The target is a copper chaperone from Brochothrix thermosphacta.

Target sequence: MKTEIINVAGMSCQHCVNTIESSVKGLEGVSTVEVELPSGSVTVVFDPLKIGLAQIETAISERGYDIN

Starting minibinder: SRAERELFRRFSRLVVRVGAKILAQAGVEEPEEIARDIFGISMAVVRKKGEDEEAVFRRIKELFPGISEELVKTFVQMFFVLYRRYRRQLKALN

Backbone model:
Amino acid sequence: MKTEIINVAGMSCQHCVNTIESSVKGLEGVSTVEVELPSGSVTVVFDPLKIGLAQIETAISERGYDIN
Amino acid sequence: SRAERELFRRFSRLVVRVGAKILAQAGVEEPEEIARDIFGISMAVVRKKGEDEEAVFRRIKELFPGISEELVKTFVQMFFVLYRRYRRQLKALN
Repeated sequence: MKTEIINVAGMSCQHCVNTIESSVKGLEGVSTVEVELPSGSVTVVFDPLKIGLAQIETAISERGYDIN
Repeated sequence: SRAERELFRRFSRLVVRVGAKILAQAGVEEPEEIARDIFGISMAVVRKKGEDEEAVFRRIKELFPGISEELVKTFVQMFFVLYRRYRRQLKALN
């Protein structure tokens, strides 16, 4: 398992947090997701043999959030 | 200072929250309590020996022989990712 922190802009409310956590946790290979507010930092724990950081970031950006 | 205490509190809460999720997914009972214990052990080792990941790993294995090696490794790697961020943020305050 690998841990990465992704900095996401524009996340200001718990609904946004719930959406990101659900979307990212639903990806195969992602074990754990935790979002911090107000910073917008997203901590992910994932299996690098199943999914890469870029795929996780794409899932976030497809929801309309910018990756810093 | 107050800012330093607040940074540490945010860091510790995040480690415990992520750690509890890691443990719960693996079926560990009382995952929040165990995550708090492992965080405390990790900090005690770091305060005494610095960023020695092997020393933290060995101490946790010794105190929690029922937790798999792979699970301990995952927790320790997560701890040090967040610890290094905390150290950078602490430096930025000073």

Every structure and outcome here is an in silico prediction, with binding judged from a model of the interface rather than measured.

## Design 1

The binder substitutions Leu14Ala, Met78Gly and Arg85Met are together predicted to destabilize the complex severely. In the starting design, our baseline, Leu14 on helix 1 rests against the target's Glu34 and Glu36. On helix 4, Met78 covers target Thr3, while Arg85 lies against Ile5 and forms a salt bridge with Glu36. The variant loses both bulk and a positive charge and cannot be placed reliably on the target, so the blame cannot be divided.

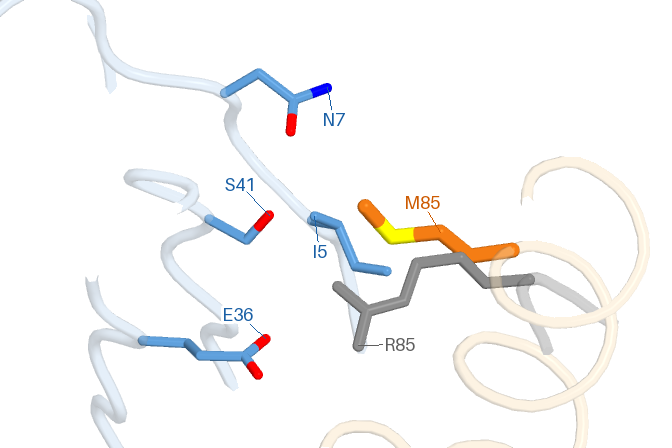
Arg85Met near target Ile5, Asn7, Glu36 and Ser41, with the old side chain in gray, the new one in orange and target residues in blue. The close-ups each come from a single predicted structure, whose polar contacts are dashed; only those that persist from model to model count as bonds in the text.

## Design 2

Leu14His scores below the baseline. The histidine still touches the target's Glu34 and Glu36 and adds a hydrogen bond to Thr43. Elsewhere, binder Ile22 settles against target Val45, and binder Arg85 hydrogen-bonds to Ser41. These added contacts do not explain the loss; perhaps a flat, polar ring suits the site less well than a branched hydrocarbon.

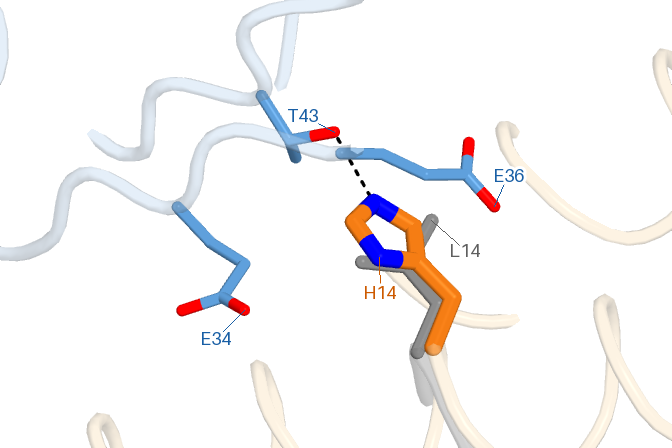
Leu14His with target Glu34, Glu36 and Thr43.

## Design 3

With Arg85Gln, the modelled interaction gets weaker, and the binder's placement becomes uncertain. Arginine does two jobs here: its long stem lies against target Ile5, and its charged tip pairs with Glu36. Glutamine is shorter and neutral, so the missing reach and salt bridge are a likely cause.

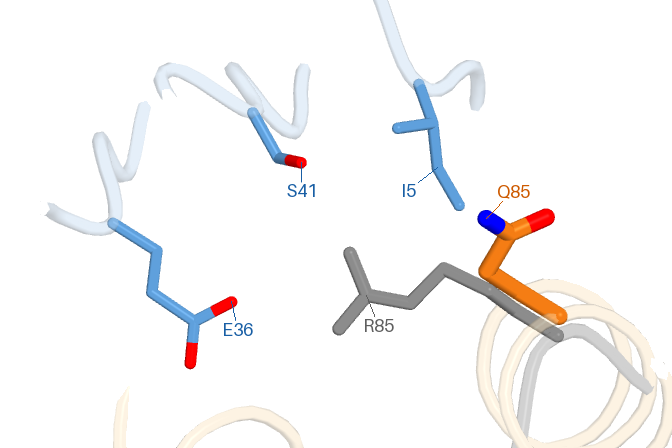
Arg85Gln with target Ile5, Glu36 and Ser41.

## Design 4

Leu14Phe brings a large predicted loss, and the model finds no dependable binding arrangement. Phenylalanine is hydrophobic like leucine, so hydrophobicity alone is not enough. Its larger, rigid ring may not fit where leucine nestles against the target's Glu34 and Glu36.

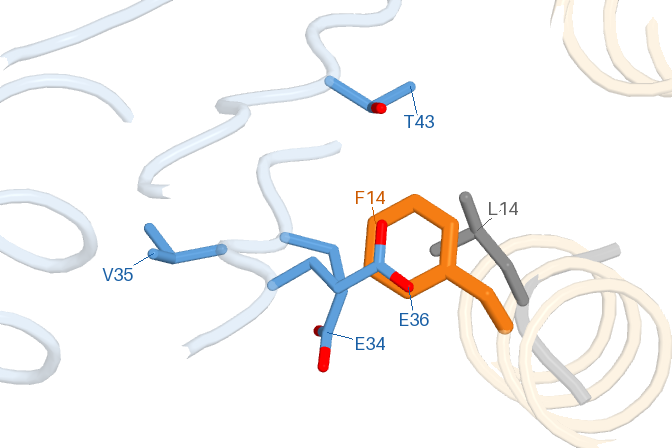
Leu14Phe with target Glu34, Val35, Glu36 and Thr43.

## Design 5

Combining Lys21Thr, Met78Asp and Arg85Tyr is predicted to impair binding greatly. In the baseline, Lys21 on helix 1 lies along target Thr32, hydrogen-bonds to the Val33 backbone and forms a salt bridge with Glu34. The variant, which has no trustworthy docked structure, removes this lysine and Arg85 while putting a negative charge at the position facing target Thr3. Any of these changes could be costly.

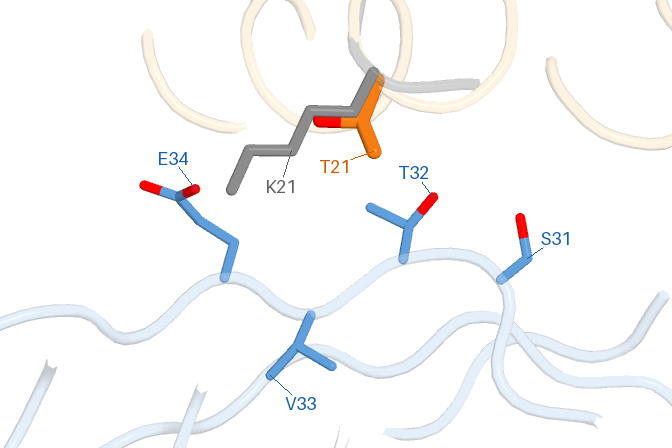
Lys21Thr, laid onto the earlier design's pose, with target Ser31, Thr32, Val33 and Glu34.

## Design 6

Lys21Val alone scores far below the baseline and leaves the binding geometry unresolved. This isolates the lysine's importance. Valine is short and has no amino group, so it can supply neither the hydrogen bond to the target's Val33 backbone nor the salt bridge to Glu34. Length and a positive tip probably both matter.

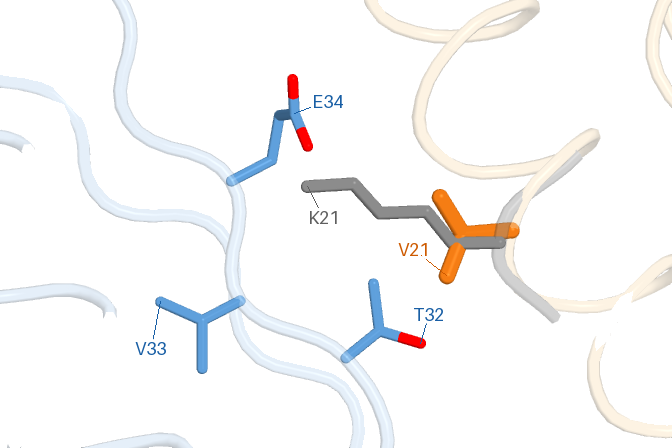
Lys21Val with target Thr32, Val33 and Glu34.

## Design 7

The set Ile22Leu, Gln77Asp and Leu82Ile is predicted to stabilize the complex and becomes the baseline. On helix 1, Ile22 only grazes the target's Thr32 and Val45, whereas leucine, which branches farther from the backbone, sits firmly against both. On helix 4, Asp77 brushes target Met1, as glutamine does, and also Thr3, while Ile82 has less contact with Ile5 than leucine has. Closer packing at position 22 is a plausible source of the gain, but no substitution here is tested alone.

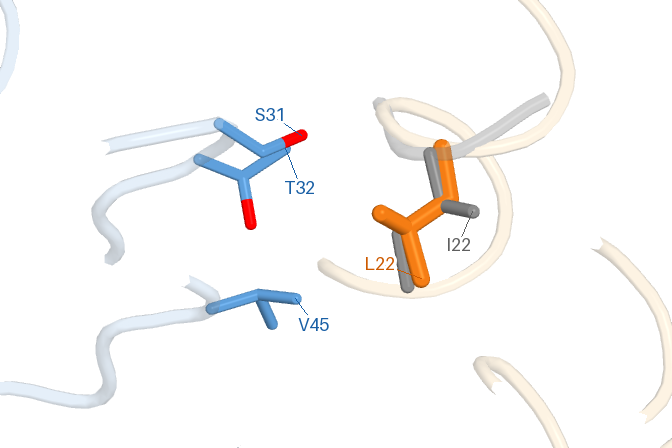
Ile22Leu with target Ser31, Thr32 and Val45.

## Design 8

Arg10Glu, Arg17His and Arg85Tyr together make the modelled interaction much weaker, with no reliable placement. Arg10 has no persistent target contact, but Arg17 on helix 1 lies against target Glu34 and forms a salt bridge with it, just as Arg85 pairs with Glu36. Stripping positive charge from a binder that faces these glutamates is a reasonable explanation for the combined effect.

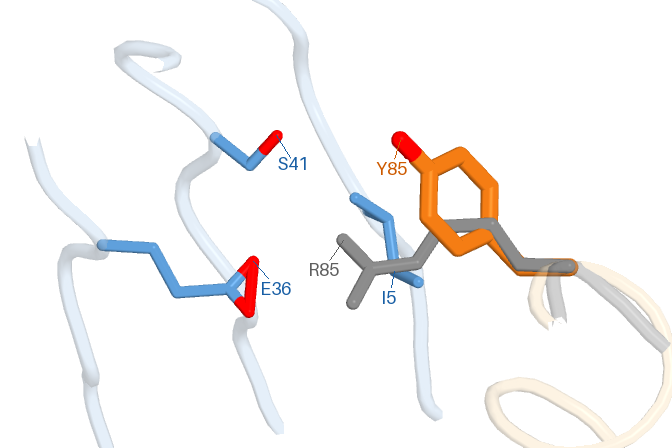
Arg85Tyr, laid onto the earlier design's pose, with target Ile5, Glu36 and Ser41.

## Design 9

Leu14Gln is predicted to destabilize the complex greatly. Glutamine loses leucine's contact with target Glu34 and only skims Glu36, and binder Leu22 comes away from Thr32. New contacts do not compensate: binder Val18 meets target Thr43, while binder Gln25 and Arg85 hydrogen-bond to Thr32 and Ser41, respectively. Taken with histidine and phenylalanine, this suggests that position 14 needs both leucine's shape and its nonpolar surface. Even glutamates offer hydrocarbon stems to lean on.

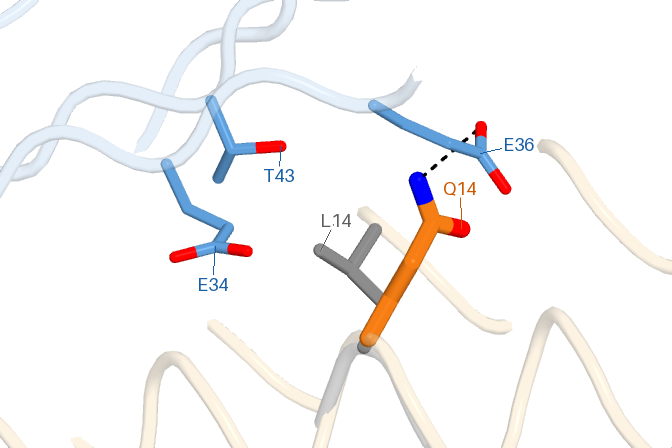
Leu14Gln with target Glu34, Glu36 and Thr43.

## Design 10

Leu22Ile, Gln25Glu and Arg85Leu add up to a large predicted loss. Ile22 keeps contact with target Val45 but not Thr32. At position 25 on helix 1, glutamine's hydrogen bonds to target Ser31, including its backbone, give way to a salt bridge with target Lys25. Leu85 hardly reaches Ile5 and cannot pair with Glu36, although binder Val18 gains contact with Thr43. The new salt bridge does not rescue the set, and design 3 makes the loss of Arg85 a likely contributor.

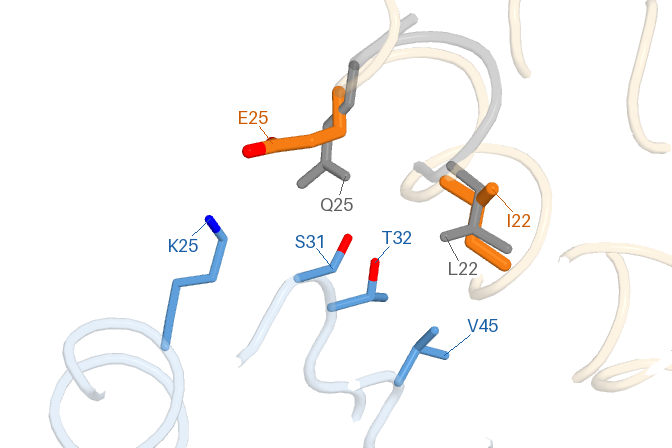
Leu22Ile and Gln25Glu with target Lys25, Ser31, Thr32 and Val45.

## Design 11

Leu22Met scores about level with the baseline, so leucine stays. Methionine makes only glancing contact with the target's Thr32 and Val45, while binder Val18 picks up Thr43. The shifts may offset each other, or tight packing at position 22 may matter less than design 7 suggests.

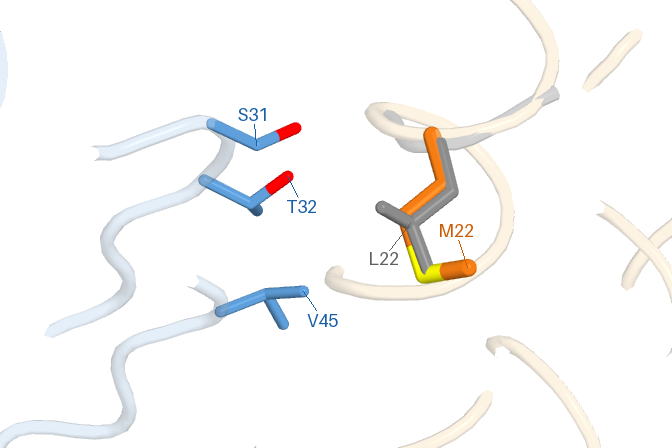
Leu22Met with target Ser31, Thr32 and Val45.

## Design 12

Met43Gln is predicted to improve binding and is carried forward. This binder position lies on helix 2, and neither side chain makes lasting contact with the target, so the contacts do not explain the gain. An indirect effect on the binder's own fold is possible.

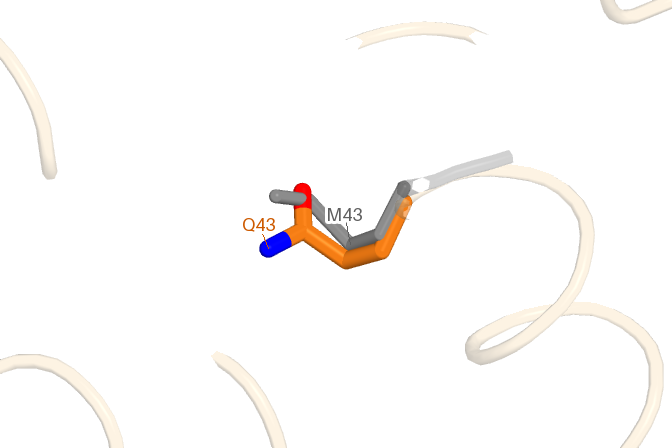
Met43Gln, with no target residue close enough to be drawn.

## Design 13

With Leu14Asn, Val18Ile and Leu22Asn, the design scores far below the baseline and cannot be docked with confidence. Leu14, Val18 and Leu22 form a nonpolar stripe along helix 1, with Val18 against target Glu34. The asparagines make both ends polar, and isoleucine enlarges the middle. Earlier results make position 14 a strong suspect, leaving the effects of the other two unknown.

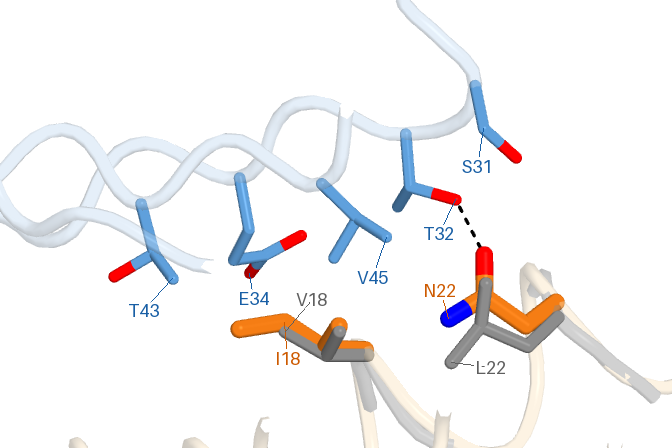
Val18Ile and Leu22Asn with target Ser31, Thr32, Glu34, Thr43 and Val45.

## Design 14

Arg17Gln is predicted to impair binding. Glutamine still lies against target Glu34, but the salt bridge is gone. Because the packing survives, the comparison points to the positive charge as the useful feature, even with binder Lys21 available to pair with the same glutamate.

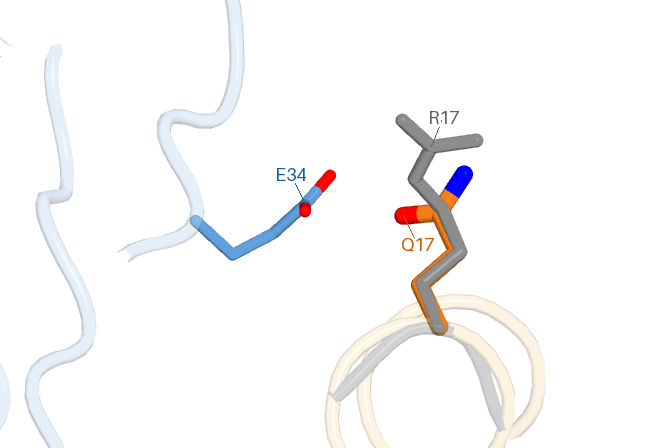
Arg17Gln with target Glu34.

## Design 15

With Ser12Glu, Phe64His and Tyr86Arg, the modelled interaction gets stronger, and all three enter the baseline. They sit on helix 1, a loop and helix 4, respectively, and none touches the target consistently before or after. Binder Leu22 even loses its contact with target Thr32. The contacts therefore offer no explanation, and no single substitution can take the credit.

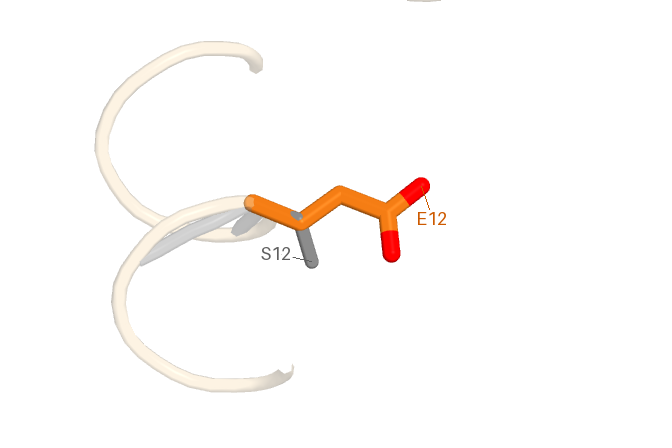
Ser12Glu, with no target residue close enough to be drawn.

## Design 16

Leu14Tyr, Gln25Met and Met78Gln together are predicted to destabilize the complex severely, leaving its arrangement uncertain. Tyrosine puts another ring where leucine meets the target's Glu34 and Glu36. Met25 lacks the amide that hydrogen-bonds to target Ser31, and Gln78 offers Thr3 a more polar partner. The ring could be enough, judging by design 4, but the effects are not separated.

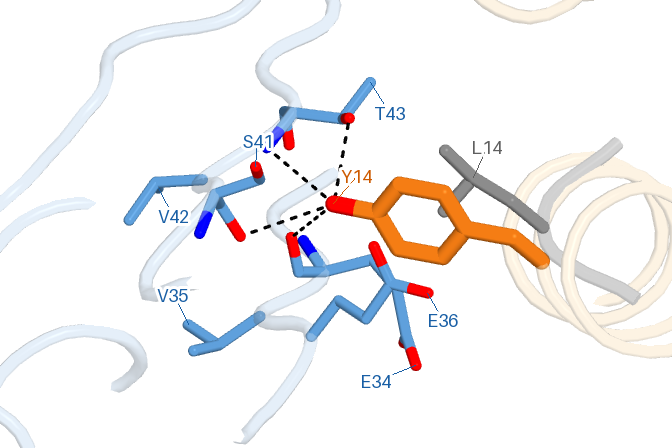
Leu14Tyr with target Glu34, Val35, Glu36, Ser41, Val42 and Thr43.

## Design 17

Glu51Pro leaves predicted binding essentially unchanged and is not kept. The position is in a binder loop and makes no sustained target contact with either residue. Loops often accommodate proline's restricted backbone, which may be why it is tolerated.

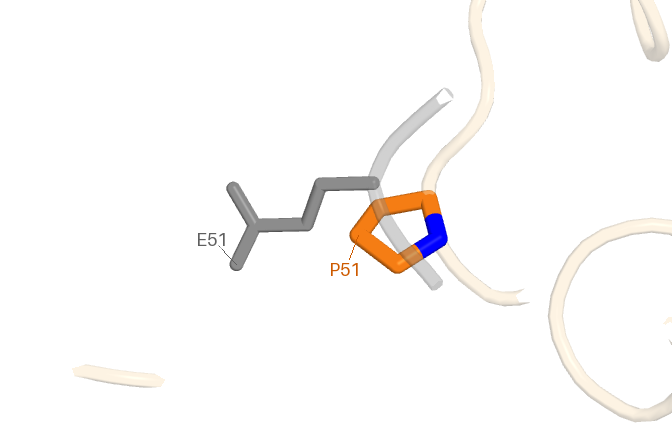
Glu51Pro, with no target residue close enough to be drawn.

## What the target wants

The best design overall is design 15, which carries Ser12Glu, Ile22Leu, Met43Gln, Phe64His, Gln77Asp, Leu82Ile and Tyr86Arg. It scores far above the starting design, and its interface is modelled with confidence.

Final sequence: SRAERELFRRFERLVVRVGAKLLAQAGVEEPEEIARDIFGISQAVVRKKGEDEEAVFRRIKELHPGISEELVKTFVDMFFVIYRRRRRQLKALN

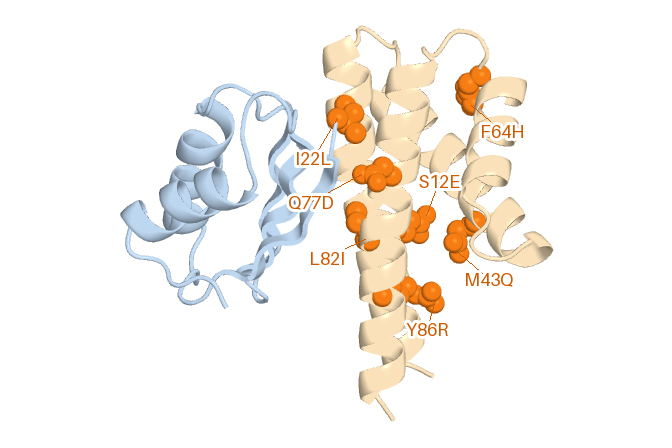
The whole final complex, with the target in pale blue, the binder in pale orange and side chains that differ from the start as orange spheres.

The predictions favor a binder that lays helices 1 and 4 across the target's strands and meets Glu34 and Glu36 with long, positively charged side chains. Binder Arg17 and Lys21 pair with Glu34, with Lys21 also reaching the Val33 backbone, and Arg85 pairs with Glu36 while covering Ile5. Between those target glutamates, binder position 14 favors leucine over every alternative tested alone.

Around this core, binder Val18 contacts target Glu34, and position 22 accepts leucine or methionine near Val45. Binder Gln25 hydrogen-bonds to target Ser31, while binder Thr74, Met78 and Val81 cover the target's Met1, Thr3 and Ile5. Keeping a hydrogen-bonding group at 25 and mostly nonpolar surface at the others is consistent with the models, though positions 18, 25 and 78 change only in combinations, and 74 and 81 are untested.

The predictions argue against short, neutral replacements at binder positions 17, 21 and 85, and against aromatic or polar side chains at 14. An extra hydrogen bond or salt bridge is no guarantee of better predicted binding. The modelled gains come with the core left intact, through substitutions at the edge of the interface or away from it.